The target is a GntR family transcriptional regulator from Micrococcales, possibly just one domain of it. Its binding site combines loops near the N-terminus with several helical stretches, and the binder is a nanobody. Every structure and binding effect here is inferred by computation rather than observed.

Target sequence: MITLDAADPTPPFEQIRRQLTDEIRSGRLAHGYRLPSVRQLAGDLGIAAGTVARAYAELEQQGLLESSRAGTRVGDIAPIAPEALVAARLYAAALKGLGVGLDDAIRAVRVEWTAAT

Starting nanobody: EVQLVESGGGLVQPGGSLRLSCAASGRISNILFMGWYRQAPGKGRELVAGIDGDTGVTGYADSVKGRFTISRDNAKNTLYLQMNSLRPEDTAVYYCAFELPRETLLPRGDYIYWGQGTLVTVSS

Backbone model:
């Protein structure tokens, strides 16, 4: 589900790009899934069409989306490896149970990743 | 629409075993992930075991590794949790969850479906 947070300093196009990346890389949007048109999504989100168009264009450059005369579809991109997704689910559930927020959960991973040799 | 029904909970002594079942019904295809969660009184819900729907890769919380085994029966769309060497701290309501691909981006399409839960009590 795409949601915009006006209080988040992240620009709306980046919020859209990030959320679509997550949905594609997790497999929640499968290869070949037909996205809404730029106009449809912009209308549903209450934002300018150019904002959605920028997000779609960046995702196309990354191979996550493919455009044709028939519309925009999820590209042929390998999802995150199943082992990594299962590990991430366990990690997220454990930290949520401890009341740890998303930012700290990500920071802890970043700290441990850069410390490993 | 997907419905999940858990069974197999009950009262058991420490060191005992239970086997939980989660039967899924409705329109089910392309399962992404299946998991057993638990929620003890006054605590958040935690994932204790999960299995990837495509590859069958499993994962376990550290607190249950070596004691719990997750498995599935694809023909029956049934998820199991074998719980051995049960401890009082395993006392919780156990929920199964299935994750399916979204059918729609807007309006919100649910991707995770929950059962109503089954109570496991480990006490002497």
């Amino acid at each position: 589900m795409i949601t915009l947070d006006a209080a988040d300093p992240t620009p709306p196009f980046e919020q859209i790009r990030r959320q679509l990346t997550d949905e594609i890389r997790s497999g929640r949007l499968a290869h070949g899934y037909r996205l809404p048109s730029v106009r449809q999504l912009a209308g549903d989100l209450g934002i300018a069409a150019g904002t959605v168009a920028r997000a779609y264009a960046e995702l196309e450059q990354q191979g996550l989306l493919e455009s044709s005369r028939a519309g925009t579809r999820v590209g042929d991109i390998a999802p995150i490896a199943p082992e990594a997704l299962v590990a991430a689910r366990l990690y997220a559930a454990a930290l949520k149970g401890l009341g740890v927020g998303l930012d700290d959960a990500i920071r802890a991973v970043r700290v441990e990743w850069t410390a490993a040799t | 629409e997907v419905q999940l029904v858990e069974s197999g909970g009950g009262l058991v002594q420490p060191g005992g075993s239970l086997r939980l079942s989660c039967a899924a019904s409705g329109r089910i295809s392309n399962i992404l992930f299946m998991g057993w969660y638990r929620q003890a009184p006054g605590k958040g819900r935690e994932l204790v075991a999960g299995i990837d729907g495509d590859t069958g890769v499993t994962g376990y919380a550290d607190s249950v590794k070596g004691r719990f085994t997750i498995s599935r029966d694809n023909a029956k769309n049934t998820l199991y949790l074998q719980m051995n060497s049960l401890r009082p701290e395993d006392t919780a309501v156990y929920y199964c969850a299935f994750e399916l691909p979204r059918e729609t981006l807007l309006p919100r399409g649910d991707y995770i479906y929950w059962g109503q839960g089954t109570l496991v009590t480990v006490s002497s």

Numbering is sequential along each chain, not by an antibody scheme. Initially, the nanobody's CDR3 reaches target residues from Met1 to Asp44, while CDR2 and framework Leu47 meet the helical stretch from Pro82 to Leu90. CDR1 touches both regions. Each candidate is compared with the baseline, the best design so far.

Is V57I/G59F bad news for binding? Yes, the prediction is much worse. In CDR2, Val57 rests against target Pro82 and Glu83, and Gly59 grazes target Val86 and Leu90. The candidate has no reliable pose. Both substitutions add bulk, so crowding is plausible, but neither can be blamed individually.

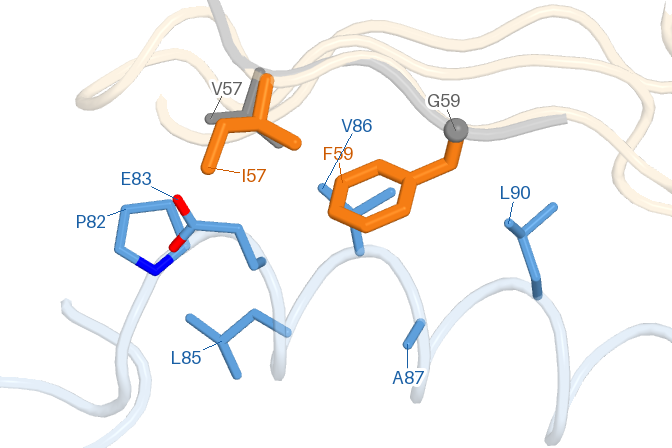
V57I/G59F overlaid on the earlier pose near target Pro82, Glu83, Val86 and Leu90, with old side chains gray, new ones orange and target residues blue. Here and below, any dashes link polar atoms that lie close in one sampled model; the text goes by what most predictions agree on, which may be fewer bonds.

Is complex formation favoured or disfavoured by L32I/T55S? Favoured, in the model. In CDR1, Ile32 keeps leucine's contact with target Arg28 but not Gly27; in CDR2, the smaller Ser55 still meets target Pro82. CDR3's Glu99 gains a salt bridge to target Arg28, which may outweigh contacts lost elsewhere in that loop. The pair enters the baseline, with credit unresolved.

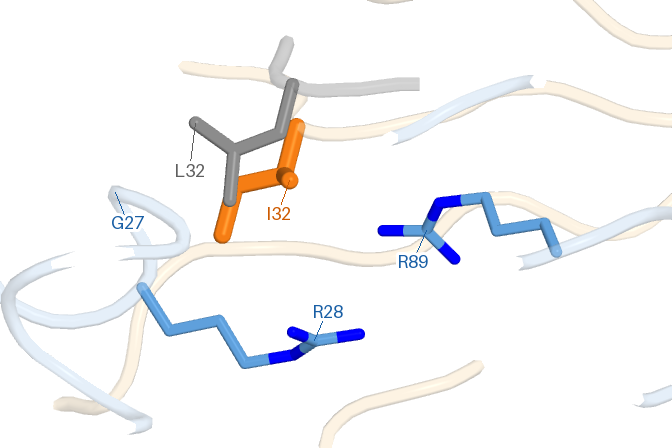
L32I beside target Gly27, Arg28 and Arg89.

Does L105G make the association less stable? Yes, predicted stability falls sharply. CDR3's Leu105 nestles among target Met1, Leu20, Leu29, Pro36 and Leu41, and forms a backbone hydrogen bond with target Ile2. Glycine merely brushes target Tyr33. Removing the side chain probably empties a hydrophobic pocket and loosens the loop.

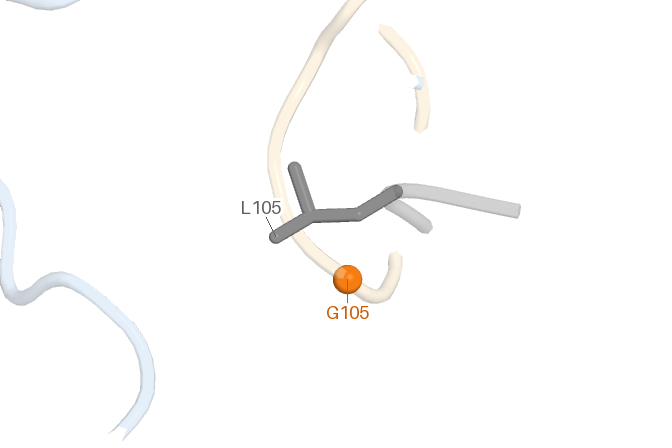
L105G with the old binder overlaid on the new pose and no target residue near enough to draw.

Does F33L spell trouble for binding? Yes, serious trouble is predicted. CDR1's Phe33 lies against target Arg89, whereas the leucine candidate finds no dependable pose. An aromatic face can pair with arginine's flat, charged group, an interaction leucine cannot reproduce.

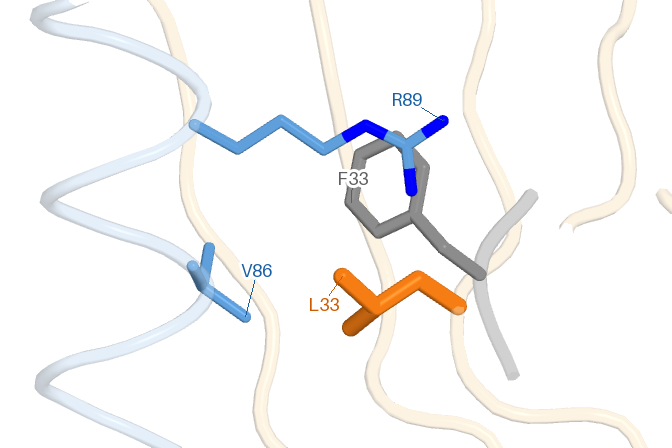
F33L beside target Val86 and Arg89.

Does T58I/P101D favour or disfavour complex formation? The model strongly disfavours this candidate. CDR2's Thr58 only skims target Val86, and CDR3's Pro101 only skims target Arg28, yet replacing them leaves no trustworthy pose. Such light contacts do not explain the result, and the two effects cannot be separated.

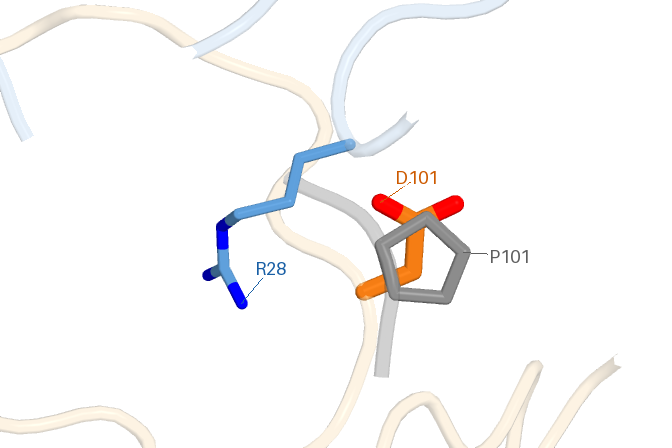
P101D beside target Arg28.

Is the association less stable with T104S/I112E? No, it is computed to be more stable. Both positions lie in CDR3. Thr104 lightly touches target Met1 and Tyr33, Ser104 only Tyr33, and position 112 has no lasting target contact either way. The contacts offer no explanation, but both substitutions are carried forward.

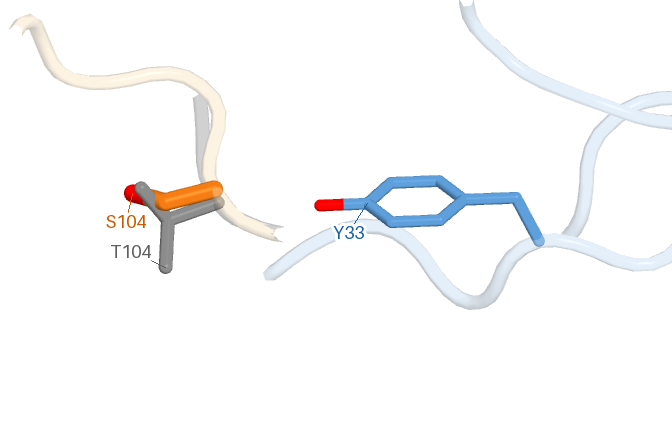
T104S beside target Tyr33.

Is P101H/L106H bad news for binding? Neither good nor bad, by prediction. In CDR3, His101 replaces proline's faint contact with target Arg28 with a hydrogen bond to the backbone of target Gly27. His106 gives up leucine's packing on target Asp44 and just grazes target Met1, while Leu105 loses target Leu41. Gain and loss may cancel, and the baseline stays.

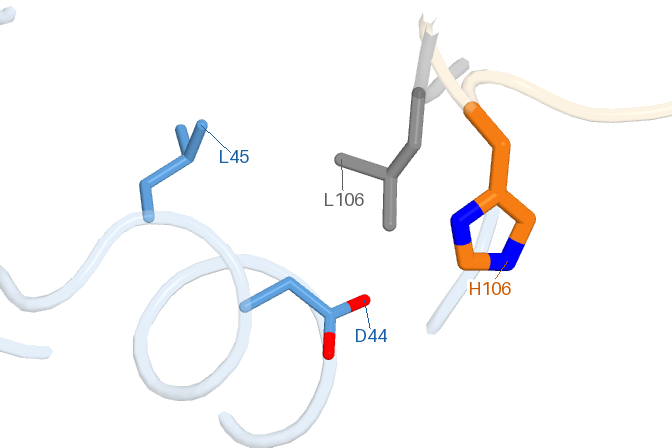
L106H beside target Asp44 and Leu45.

Is complex formation favoured or disfavoured by S55G? Neither; the prediction hardly moves. Glycine drops this CDR2 position's contact with target Pro82. Nanobody Phe33 and Val57 pick up target Val86, while Glu99's salt bridge to target Arg28 and some Leu105 contacts disappear. The interface seems to resettle without net benefit, so Ser55 remains.

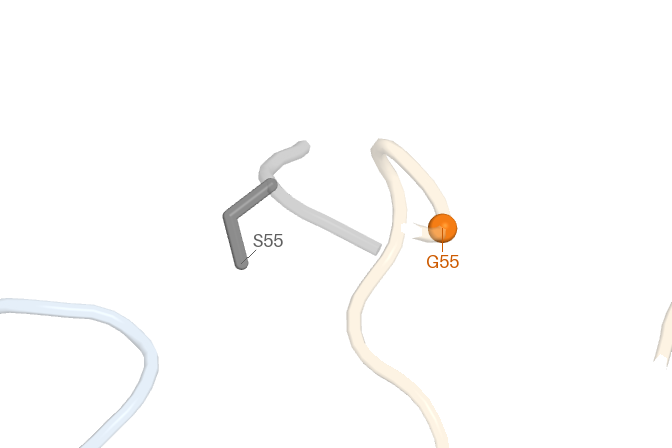
S55G with the old binder overlaid on the new pose and no target residue near enough to draw.

Does G59S/S104R destabilise the association? Yes, severely in the model. Gly59 sits lightly against target Val86 and Leu90, and Ser104 against target Tyr33, but the candidate cannot be placed with confidence. Either a side chain at 59 or a long, charged one at 104 could be responsible.

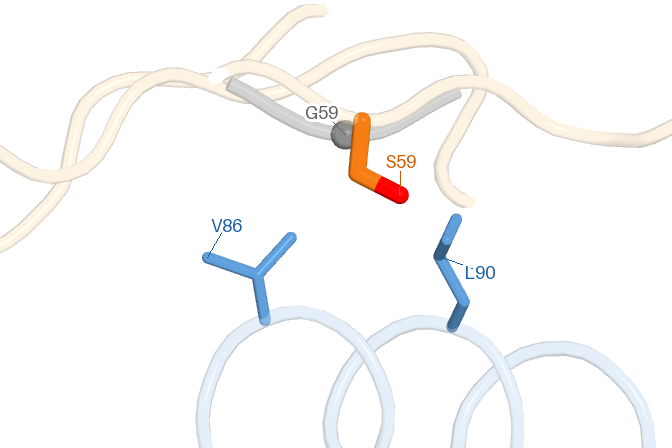
G59S beside target Val86 and Leu90.

Does G59Q/L105F harm binding? Yes, the expected harm is large, and no convincing pose emerges. Glutamine adds bulk where Gly59 skims target Val86 and Leu90. Phenylalanine stays hydrophobic but may not fit where Leu105 lies among target Leu20, Leu29, Pro36 and Leu41. Either could account for the loss.

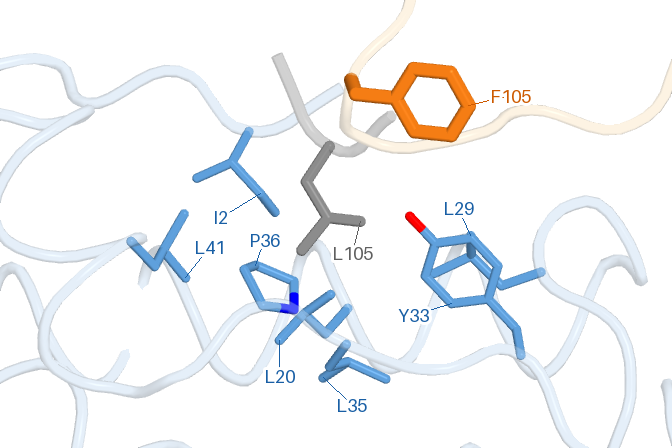
G59Q/L105F overlaid on the earlier pose, showing Phe105 near target Leu20, Leu29, Pro36 and Leu41.

Is complex formation helped or hindered by F33Y/T58I? Greatly hindered, the model suggests. The nanobody's new Tyr33 still lies on target Arg89, and Ile58 grazes target Val86 as threonine does. Contacts shift elsewhere, including loss of Glu99's salt bridge to target Arg28. Keeping an aromatic ring is not enough here, although T58I, now in two poor candidates, could be the cause.

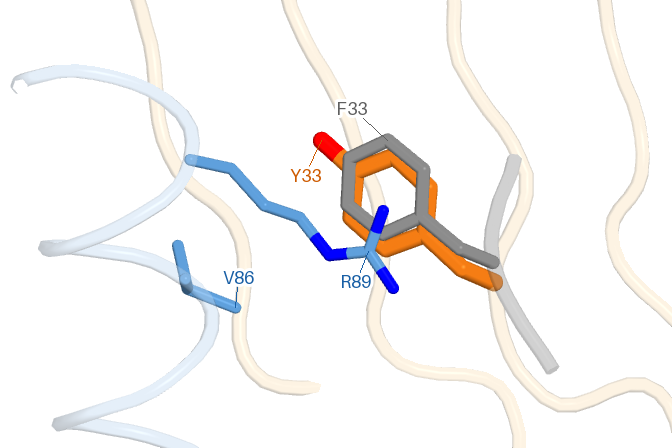
F33Y beside target Val86 and Arg89.

Does R102Y make the association less stable? Yes, predicted stability declines. CDR3's Arg102 forms a salt bridge with target Glu23. Tyrosine keeps the backbone hydrogen bond to target Arg28 and removes a nearby like charge, but offers Glu23 a neutral hydrogen bond instead. Leu105 also loses target Ile2 and Leu41 while gaining Tyr33. The charge pair appears worth more than the repulsion it brings.

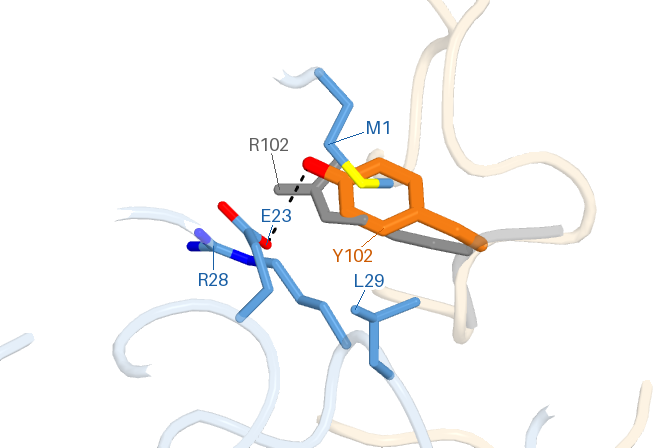
R102Y among target Met1, Glu23, Arg28 and Leu29.

Is F33R/P107Y bad news for binding? Yes, very bad in the prediction. Phe33 rests on target Arg89 and CDR3's Pro107 on target Met1; their replacements yield no credible pose. Arginine could repel Arg89, and losing proline could relax the loop, but neither effect is isolated.

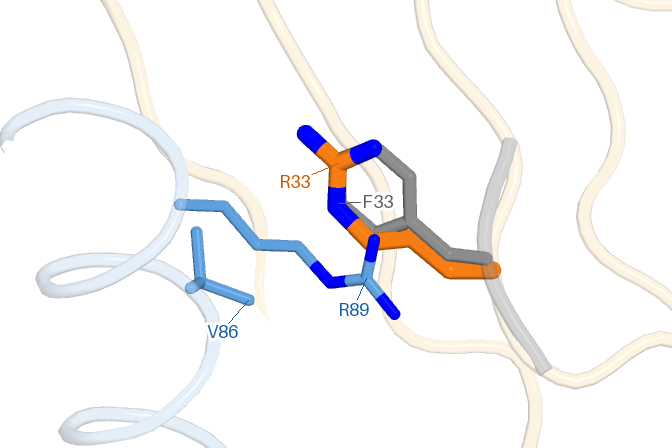
F33R/P107Y overlaid on the earlier pose, showing Arg33 near target Val86 and Arg89.

Is complex formation favoured or disfavoured by I32T/G59A? Heavily disfavoured, as modelled, with no secure pose. Threonine shortens and adds polarity to the CDR1 side chain lying against target Arg28, while alanine adds just a methyl group near target Val86 and Leu90. Every Gly59 replacement so far fares badly, suggesting tight space or a backbone that needs glycine, though each has a companion substitution.

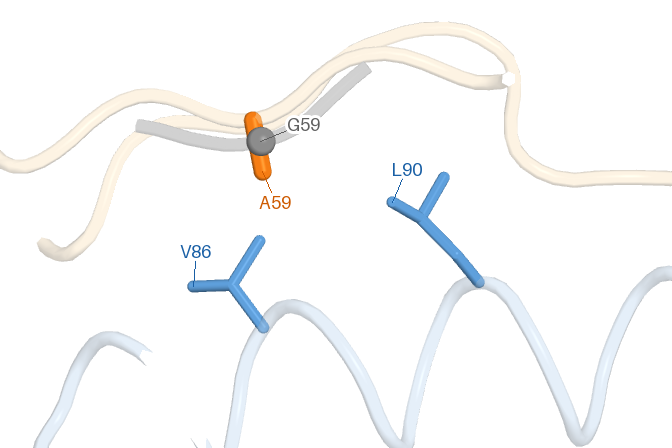
G59A beside target Val86 and Leu90.

Does P101R make the association less stable? No, the model makes it more stable. Where proline only brushes target Arg28, Arg101 packs against target Arg28 and Ala30 and hydrogen-bonds to the backbone of target Gly27. Leu105 also gains target Tyr33. Arginine's reach and hydrogen-bond donors seem to suit this loop despite the neighbouring positive charge. P101R joins the baseline.

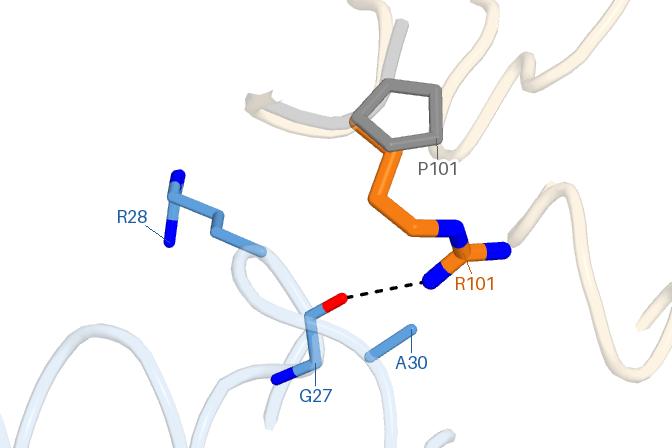
P101R beside target Gly27, Arg28 and Ala30.

Is F33L bad news on this baseline? Yes, a large loss is again predicted. This time leucine does contact target Arg89, and no other contact change accounts for the drop. The likely inference is that touching the arginine is insufficient, and phenylalanine's shape or aromatic face matters.

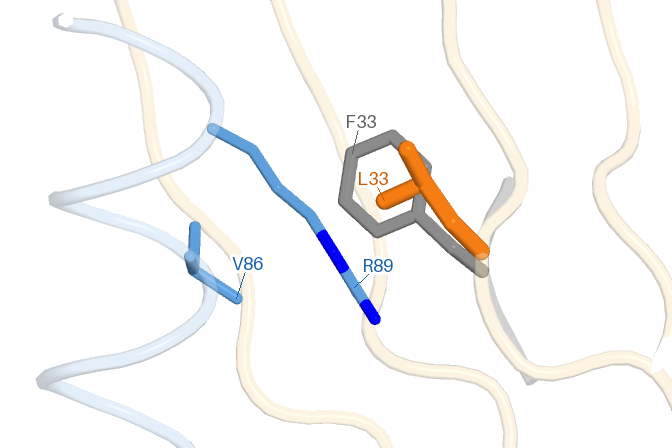
F33L beside target Val86 and Arg89.

Does R101T favour or disfavour complex formation? It is predicted to disfavour it. Threonine only skims target Gly27 and Arg28, losing arginine's hydrogen bond to Gly27 and its packing on Arg28 and Ala30. The short side chain probably cannot reach far enough, so Arg101 stays.

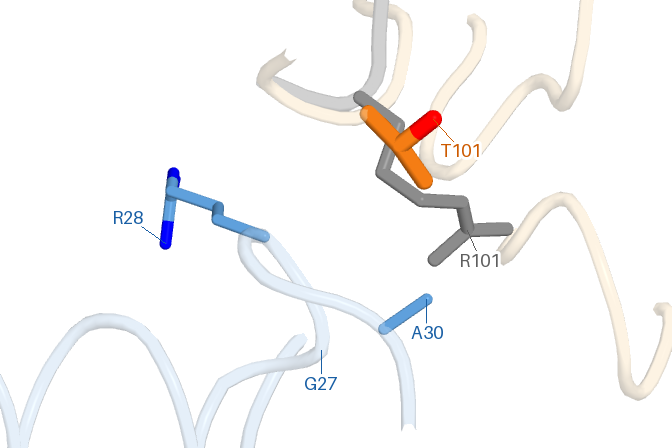
R101T beside target Gly27, Arg28 and Ala30.

The best design overall carries L32I/T55S/P101R/T104S/I112E. Its interface is confidently modelled, and its predicted binding is far better than the starting nanobody's.

Final nanobody: EVQLVESGGGLVQPGGSLRLSCAASGRISNIIFMGWYRQAPGKGRELVAGIDGDSGVTGYADSVKGRFTISRDNAKNTLYLQMNSLRPEDTAVYYCAFELRRESLLPRGDYEYWGQGTLVTVSS

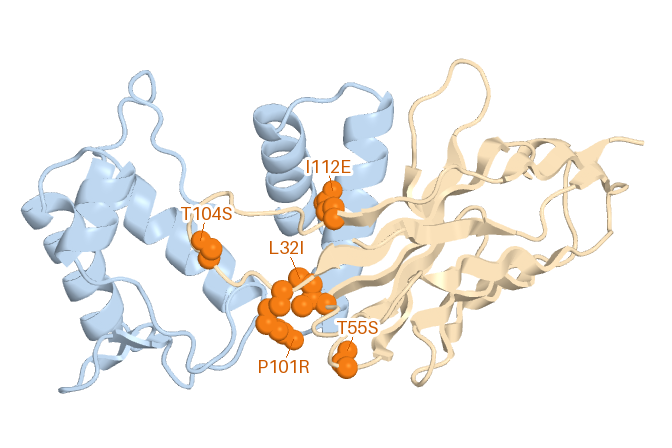
The final complex, with the target pale blue, the binder pale orange and side chains that differ from the start as orange spheres.

For this target, the predictions favour a CDR3 that combines hydrophobic fit with well-placed charges. Leu105 fills the pocket lined by target Leu20, Leu29, Tyr33, Pro36 and Leu41. Arg102 pairs with target Glu23, and a long hydrogen-bond donor, Arg101, reaches the target's Gly27 backbone. Glu99 bridges target Arg28 and Arg89, though it is never varied. Outside CDR3, they favour phenylalanine at 33 against target Arg89, with Ile32 beside target Arg28 and a small residue tolerated at 55.

The predictions argue most directly against glycine at 105, leucine at 33, tyrosine at 102 and threonine at 101. They also counsel keeping Gly59 and Thr58 beside the target's Val86 helix, although that evidence comes only from paired substitutions.